Target, the endoribonuclease YbeY from Spirochaetota: MCNVEIMNQTSYQIRNIEKLIENVLNLLKYEEETEVSIVFSDNKMIQELNLKYRNKDYPTDVLSFPAEMDHFLGDIVISLEKAKEQGEDFKKEVEMLLVHGLLHLLGYDHETNEEDYEKMMSLQNELLEKKSEDITIQ

Starting binder, a nanobody: QVQLQESGGGLVQAGGSLRLSCAGSGRFSYVWRMAWFRQAPGKEREFVSSIIWVIGITVYRDSVKGRFTIARDNAANAVYLQMNSLKPEDTAVYYCAAYDILEREYYWGQGTQVTVSS

Structure prediction before any mutation:
């Protein structure tokens, strides 16, 4: 069971986030009770965070901040503005960014190891193919 | 380095309220999240509440939702925990923590005792 805290700083209405996250965690065989926090932002907000915490002055699509503690995975920040700009399908792009951010919180990204990166991307694609929950965006 | 000092603990009757304060000093440039933890005798330290320092998004342990409120004052480098409807099971030492994302380390205060009598 995963408690999902959502702060939506945009005018979009997004539903079913908790069910998607729980579905993905079940596919990963993650059985601990946990929490995750999700922020939906615009490009300005995520660019400011990217500059402050990553020293990169551009609006990225997603940032993940692992909590590194038991029962709380951490925070995922997604620019819905960037997702709409770059995705062919807005809903599917946001779903992909959510899964990507979640995998990062679970420790699947190893920046200096191409094998671990490809393993993460392969797992991401498998999860997106196998999931049975979809979000809605209005 | 971040340095944290808690205050506001004490003895209170069940159903009562306390407000904890955490005064921070040092470098807050890379603090991503401020948090309250607590530790009862013979138990492991457990998460209570947290706030994303620059954005203000809050997270609460289920058992305190609706009773506790975390707040921040970025100008004062301070975080607070308003604890209402206190129960004996809330008795613990409460710790303030700051997560520095650059160093990937938690910095901790010394703790403040909260005792809730029945």
């Amino acid at each position: 069971m995963c408690n999902v805290e959502i702060m939506n700083q945009t005018s979009y209405q997004i539903r079913n986030i908790e069910k998607l996250i729980e579905n993905v965690l079940n596919l990963l065989k993650y059985e601990e009770e946990t929490e995750v926090s999700i922020v939906f932002s615009d490009n300005k907000m995520i660019q400011e965070l990217n500059l402050k915490y990553r020293n990169k002055d551009y609006p990225t699509d997603v940032l993940s901040f692992p909590a590194e503690m038991d029962h709380f995975l951490g925070d995922i920040v997604i620019s819905l503005e960037k997702a709409k700009e770059q995705g062919e399908d807005f809903k599917k792009e946001v779903e992909m960014l959510l899964v990507h951010g979640l995998l990062h919180l679970l420790g699947y990204d190893h920046e200096t190891n191409e094998e671990d990166y490809e393993k993460m991307m392969s797992l991401q694609n498998e999860l997106l193919e196998k999931k049975s929950e979809d979000i809605t965006i209005q | 380095q971040v340095q944290l000092q808690e205050s506001g603990g004490g003895l209170v009757q069940a159903g009562g309220s306390l407000r904890l304060s955490c005064a921070g000093s040092g470098r807050f440039s890379y603090v991503w999240r401020m948090a309250w933890f607590r530790q009862a005798p013979g138990k492991e330290r457990e998460f209570v509440s947290s706030i994303i320092w620059v954005i203000g998004i809050t997270v609460y342990r289920d058992s305190v939702k609706g009773r506790f409120t975390i707040a921040r004052d970025n100008a004062a480098n301070a975080v607070y925990l308003q604890m209402n409807s206190l129960k004996p099971e809330d008795t613990a030492v409460y710790y303030c923590a700051a997560y520095d994302i650059l160093e990937r380390e938690y910095y901790w205060g010394q703790g403040t005792q909260v005792t809730v009598s029945s």

The site on YbeY combines a helical patch (M45, L49, K52, Y53), strands bearing M7, V39, F65 and the acidic D75, and a loop from A67 to F72. Numbering is sequential along each chain and follows no antibody scheme. All structures and outcomes here come from computation, and none has been measured. Each design makes one change to the incumbent, the best design so far.

What does I52D do in the binder's CDR2? Predicted binding is weaker. The isoleucine packs against target D75, whereas aspartate puts a second negative charge beside it. Repulsion probably outweighs the packing that binder I55 and I57 gain nearby, and the starting design remains the incumbent.

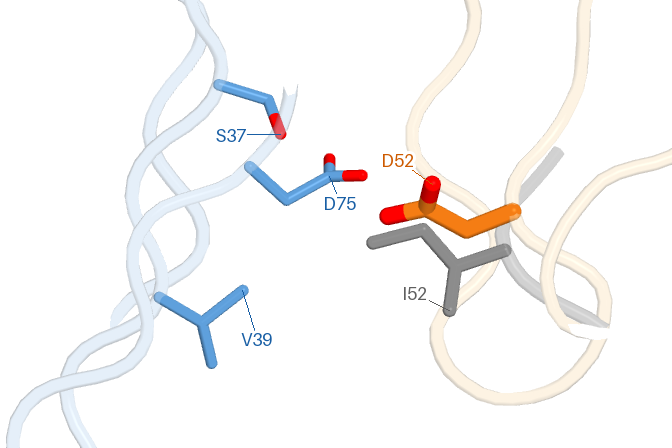
I52D is shown near target S37, V39 and D75, with the old side chain gray, the new one orange and target residues blue. These views use one predicted model apiece and draw its polar contacts as dashes; a bond that most other predictions lack is treated as absent in the text.

How does Y30W fare in CDR1? It is predicted to be tolerated, with no clear gain. Tyrosine only grazes target K52 and Y53, while tryptophan rests against Y53, and binder W108 picks up target M69. The added contacts bring no evident benefit, so the change is not kept.

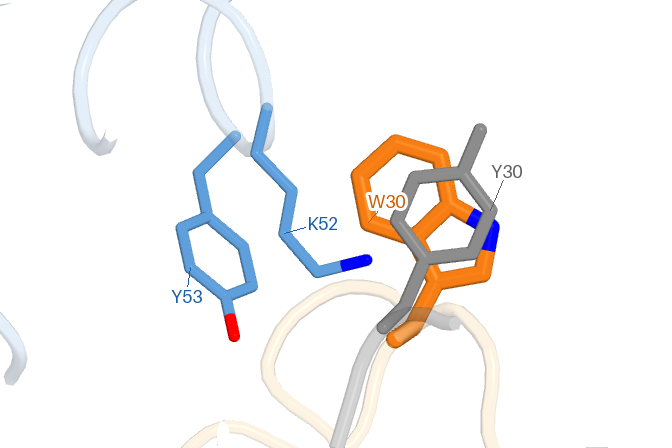
Y30W is shown beside target K52 and Y53.

What follows from I55N in CDR2? The design comes out far behind in the prediction. Isoleucine lies against target M45, but with asparagine the binder cannot be placed reliably, so there are no new contacts to read. A polar amide is plausibly a poor partner for this greasy patch.

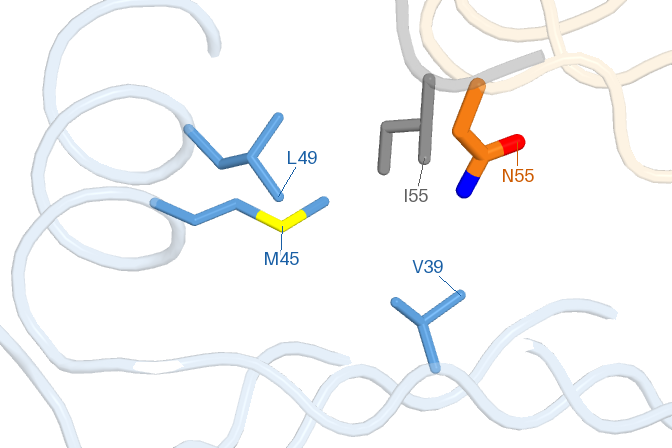
I55N is shown with target V39, M45 and L49.

What is the effect of Y106E in CDR3? It is computed to be unfavorable. Tyrosine hydrogen-bonds to the backbone of target A67 and leans on M69. Glutamate bonds to the M69 backbone instead and touches both E68 and M69. Losing the ring and bringing an acid up to target E68 may cost more than the binder's new framework contacts return.

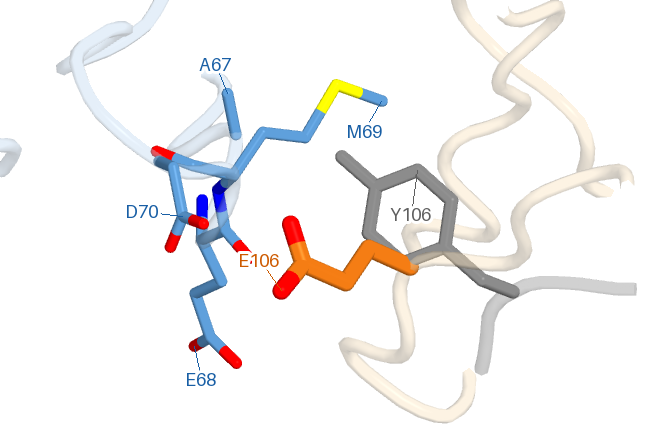
Y106E is shown along the target loop from A67 to D70.

How does R33Y in CDR1 compare with the incumbent? It underperforms in silico. Arginine forms a salt bridge with target D75 and packs against F72. Tyrosine still touches F72, reaches A67, and hydrogen-bonds to D75 and the F65 backbone. These neutral contacts apparently cannot replace the charge pair.

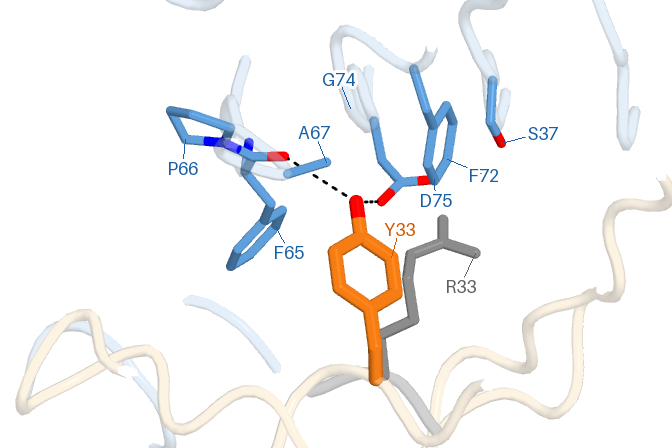
R33Y is shown among target residues including F65, A67, F72 and D75.

What happens with W32V, also in CDR1? Predicted binding is much weaker. Tryptophan lies against target Y53, F65 and D75 and hydrogen-bonds to D75, while valine keeps only the aromatic partners. The binder shifts, losing the salt bridge from its R104 to target E68 and the hydrogen bond from its Y106 to target A67. The large indole seems to help set the whole pose.

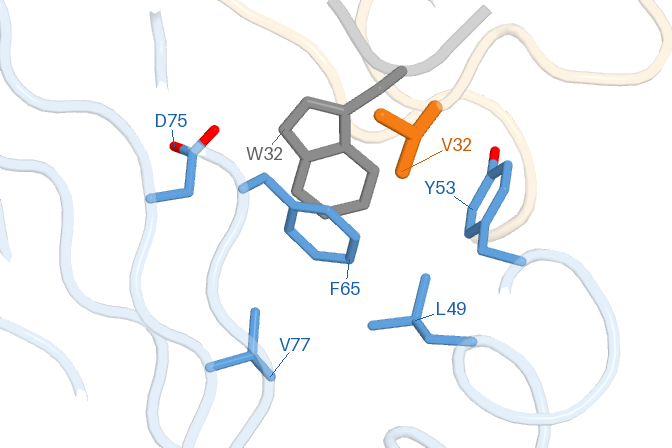
W32V is shown with target L49, Y53, F65, D75 and V77.

Where does I101L in CDR3 leave the design? It comes out behind in the prediction. Both isomers pack against target Y53 and F65, so the contacts do not explain the loss. The position of the side chain's branch may matter to the fit.

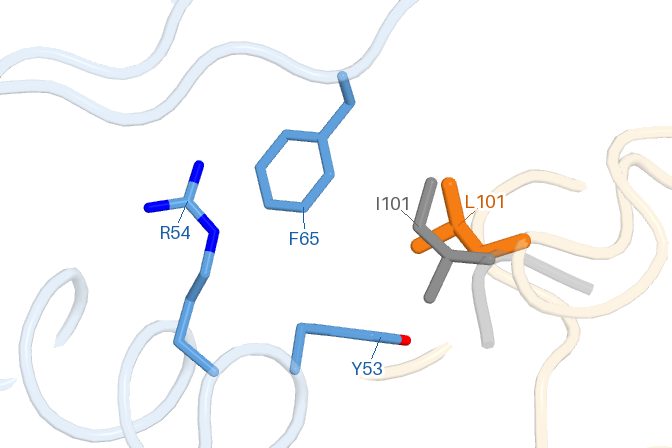
I101L is shown next to target Y53, R54 and F65.

What does Y99R do in CDR3? The change is predicted to be severely damaging. Tyrosine rests against target E68, and although arginine could in principle pair with that acid, no dependable model of the complex emerges. A long, flexible, charged chain may fit poorly where a ring sits.

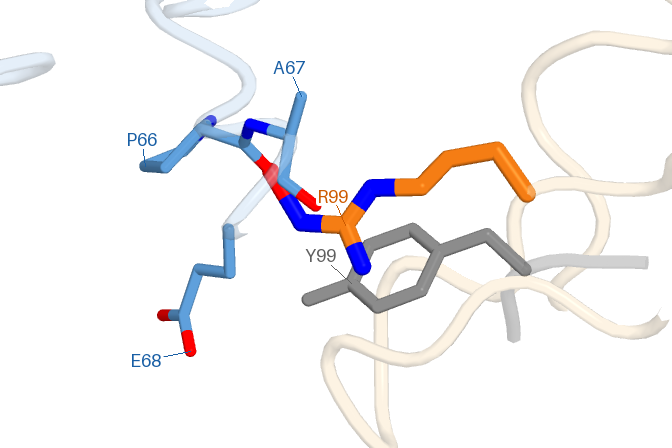
Y99R is shown beside target P66, A67 and E68.

How does R33I fare in CDR1? It is computed to be strongly unfavorable. Arginine's contacts with target D75 and F72 give way to a complex too uncertain to interpret. Isoleucine can offer D75 neither a charge nor a hydrogen bond, which may be why it costs more than tyrosine does here.

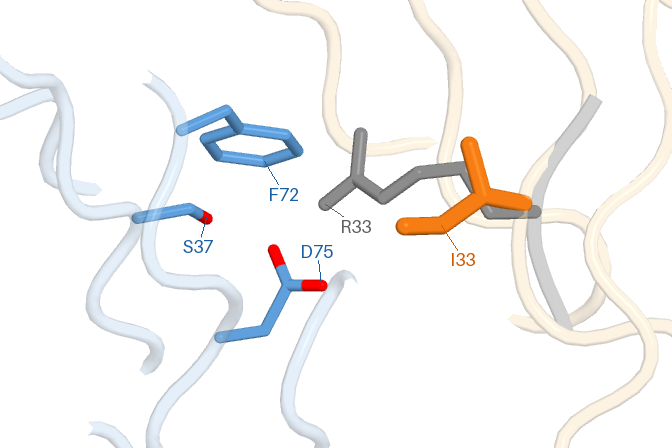
R33I is shown with target S37, F72 and D75.

What comes of Y106R in CDR3? Predicted binding weakens, and the starting design is still the incumbent. Arginine keeps the packing against target M69, but its hydrogen bond goes to the backbone of E68 in place of A67. Since both charges fall short at this position, the tyrosine's ring and bonding geometry are probably what count.

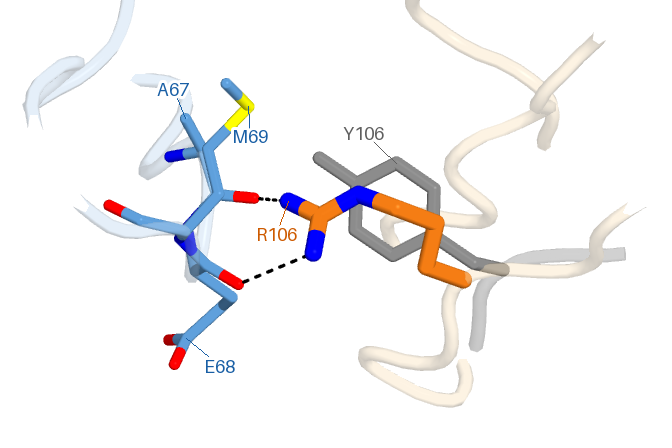
Y106R is shown against target A67, E68 and M69.

What is the effect of I52N in CDR2? The design comes out ahead in the prediction and becomes the incumbent. Isoleucine presses against target D75, whereas asparagine hardly reaches it. Binder R33 gains contact with target A67, and binder I57 with target E5 and I6, though some contacts with target Y53 and D75 are lost. A neutral polar group may suit the surroundings of D75 better than either a hydrocarbon or the similarly shaped but negative aspartate.

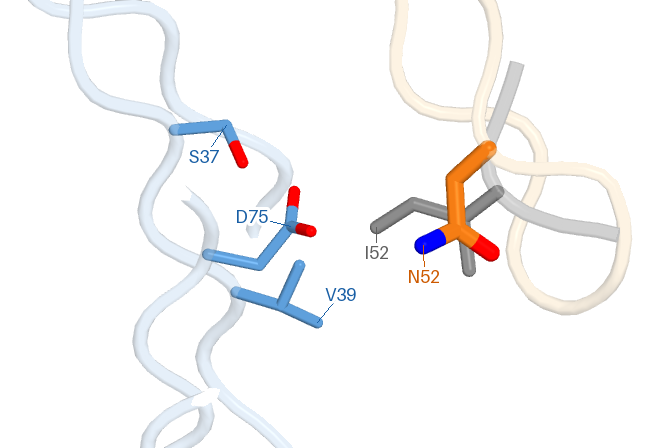
I52N is shown near target S37, V39 and D75.

What happens with I55F in CDR2? It outperforms the incumbent in silico and is carried forward with I52N. In that background isoleucine touches target V39 and M45, and phenylalanine extends the contact to M7, Q9 and L49. Neighboring binder I57 gives up target S37 and V39, among other adjustments. Together with the asparagine result at position 55, this suggests a hydrophobic patch with room for a larger nonpolar group.

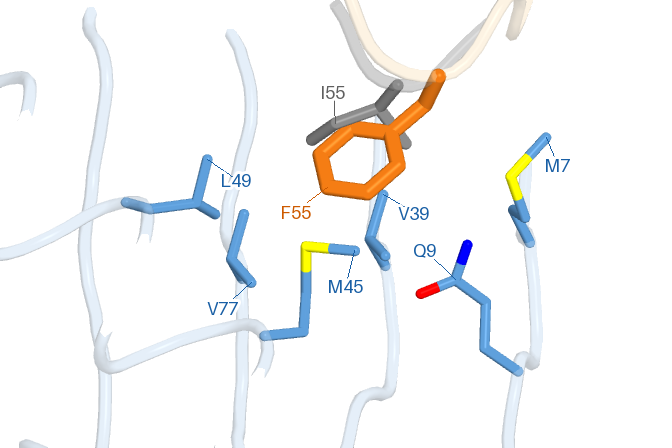
I55F is shown among target M7, Q9, V39, M45, L49 and V77.

How does S29E in CDR1 compare? Predicted binding is essentially unchanged, so serine stays. Either residue makes a backbone hydrogen bond with target K52, and glutamate forms no salt bridge to that lysine. Elsewhere, binder R104 regains its pairing with target E68, while binder R33 loses a hydrogen bond to the target's F65 backbone. The side chain at position 29 seems to contribute little.

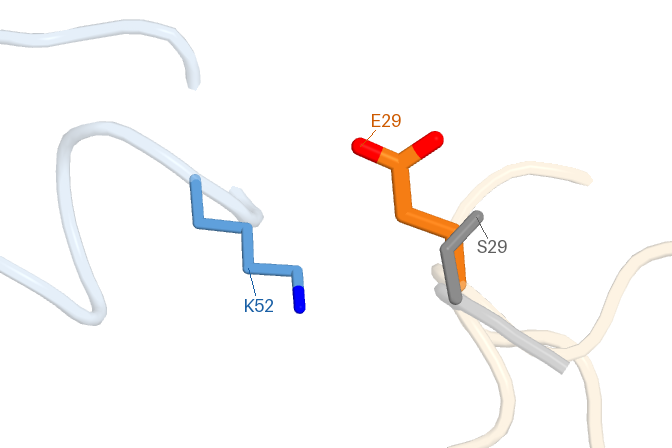
S29E is shown beside target K52.

What does W32L do in CDR1? It is predicted to be damaging and is not kept. Leucine, like valine, holds on to target Y53 and F65 but loses tryptophan's packing and hydrogen bond with D75. Framework contacts with target H71 and E33 also drop away. Both replacements suggest that this position calls for reach and a hydrogen-bond donor as well as nonpolar surface.

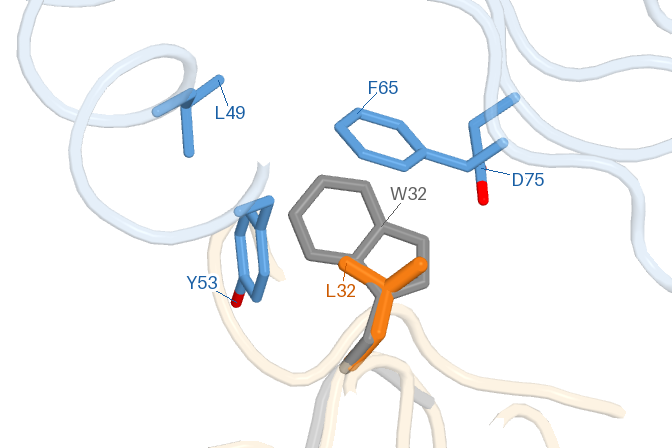
W32L is shown with target L49, Y53, F65 and D75.

What follows from Y99H in CDR3? The change is computed to be favorable and joins the incumbent. By now tyrosine only brushes target E68, whereas histidine settles against A67. Binder R104 forms its salt bridge with target E68, and binder R33 trades contacts with target F65 and A67 for a hydrogen bond to S37 and packing against D75. A compact ring may fit this loop better than tyrosine or arginine, although the gain could also come from these rearrangements.

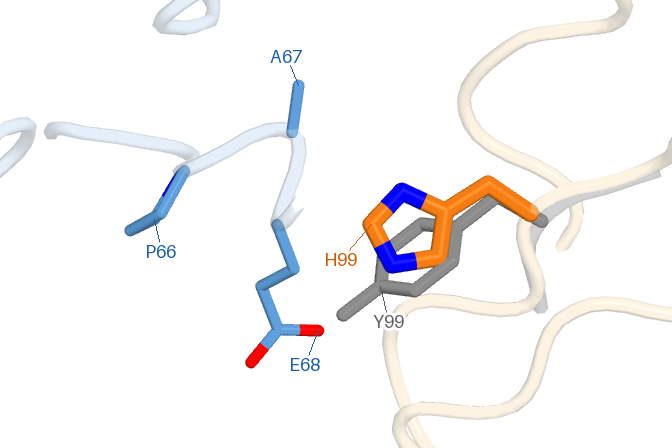
Y99H is shown next to target P66, A67 and E68.

The best design overall is I52N+I55F+Y99H. Its interface is modelled with confidence, and its predicted binding is much stronger than that of the starting nanobody.

Its sequence: QVQLQESGGGLVQAGGSLRLSCAGSGRFSYVWRMAWFRQAPGKEREFVSSINWVFGITVYRDSVKGRFTIARDNAANAVYLQMNSLKPEDTAVYYCAAHDILEREYYWGQGTQVTVSS

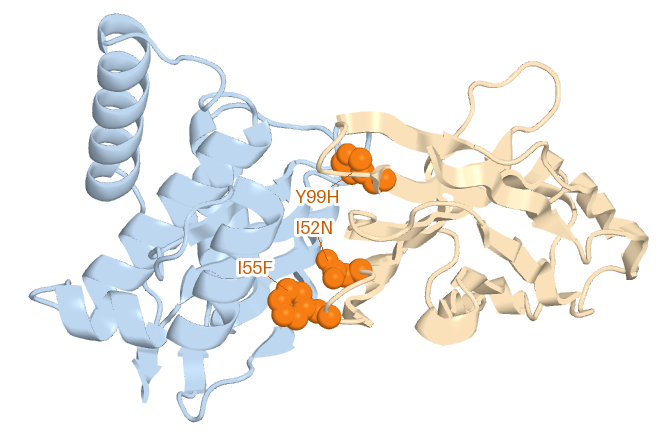
The whole final complex is shown with the target pale blue, the binder pale orange and the side chains of I52N+I55F+Y99H as orange spheres.

The predictions favor a binder that looks after target D75, with arginine at binder position 33 for a salt bridge, tryptophan at 32 for a hydrogen bond, and a neutral amide at 52. Binder W32 and I101 together cover target Y53 and F65, and a large hydrophobic ring at binder position 55 fills the patch around target V39 and M45. Along the target's A67 to M69 stretch, the preferred binder residues are a compact histidine at 99 and tyrosine at 106, with R104 pairing with target E68. Binder positions 29 and 30 accept the changes tried without benefit.

In the binder, the predictions argue against an acid at 52, a small polar residue at 55, smaller aliphatic residues at 32, loss of the positive charge at 33, arginine at 99, leucine at 101 and either charge at 106. They reward a side chain that matches the local shape and chemistry more reliably than one that merely adds contacts.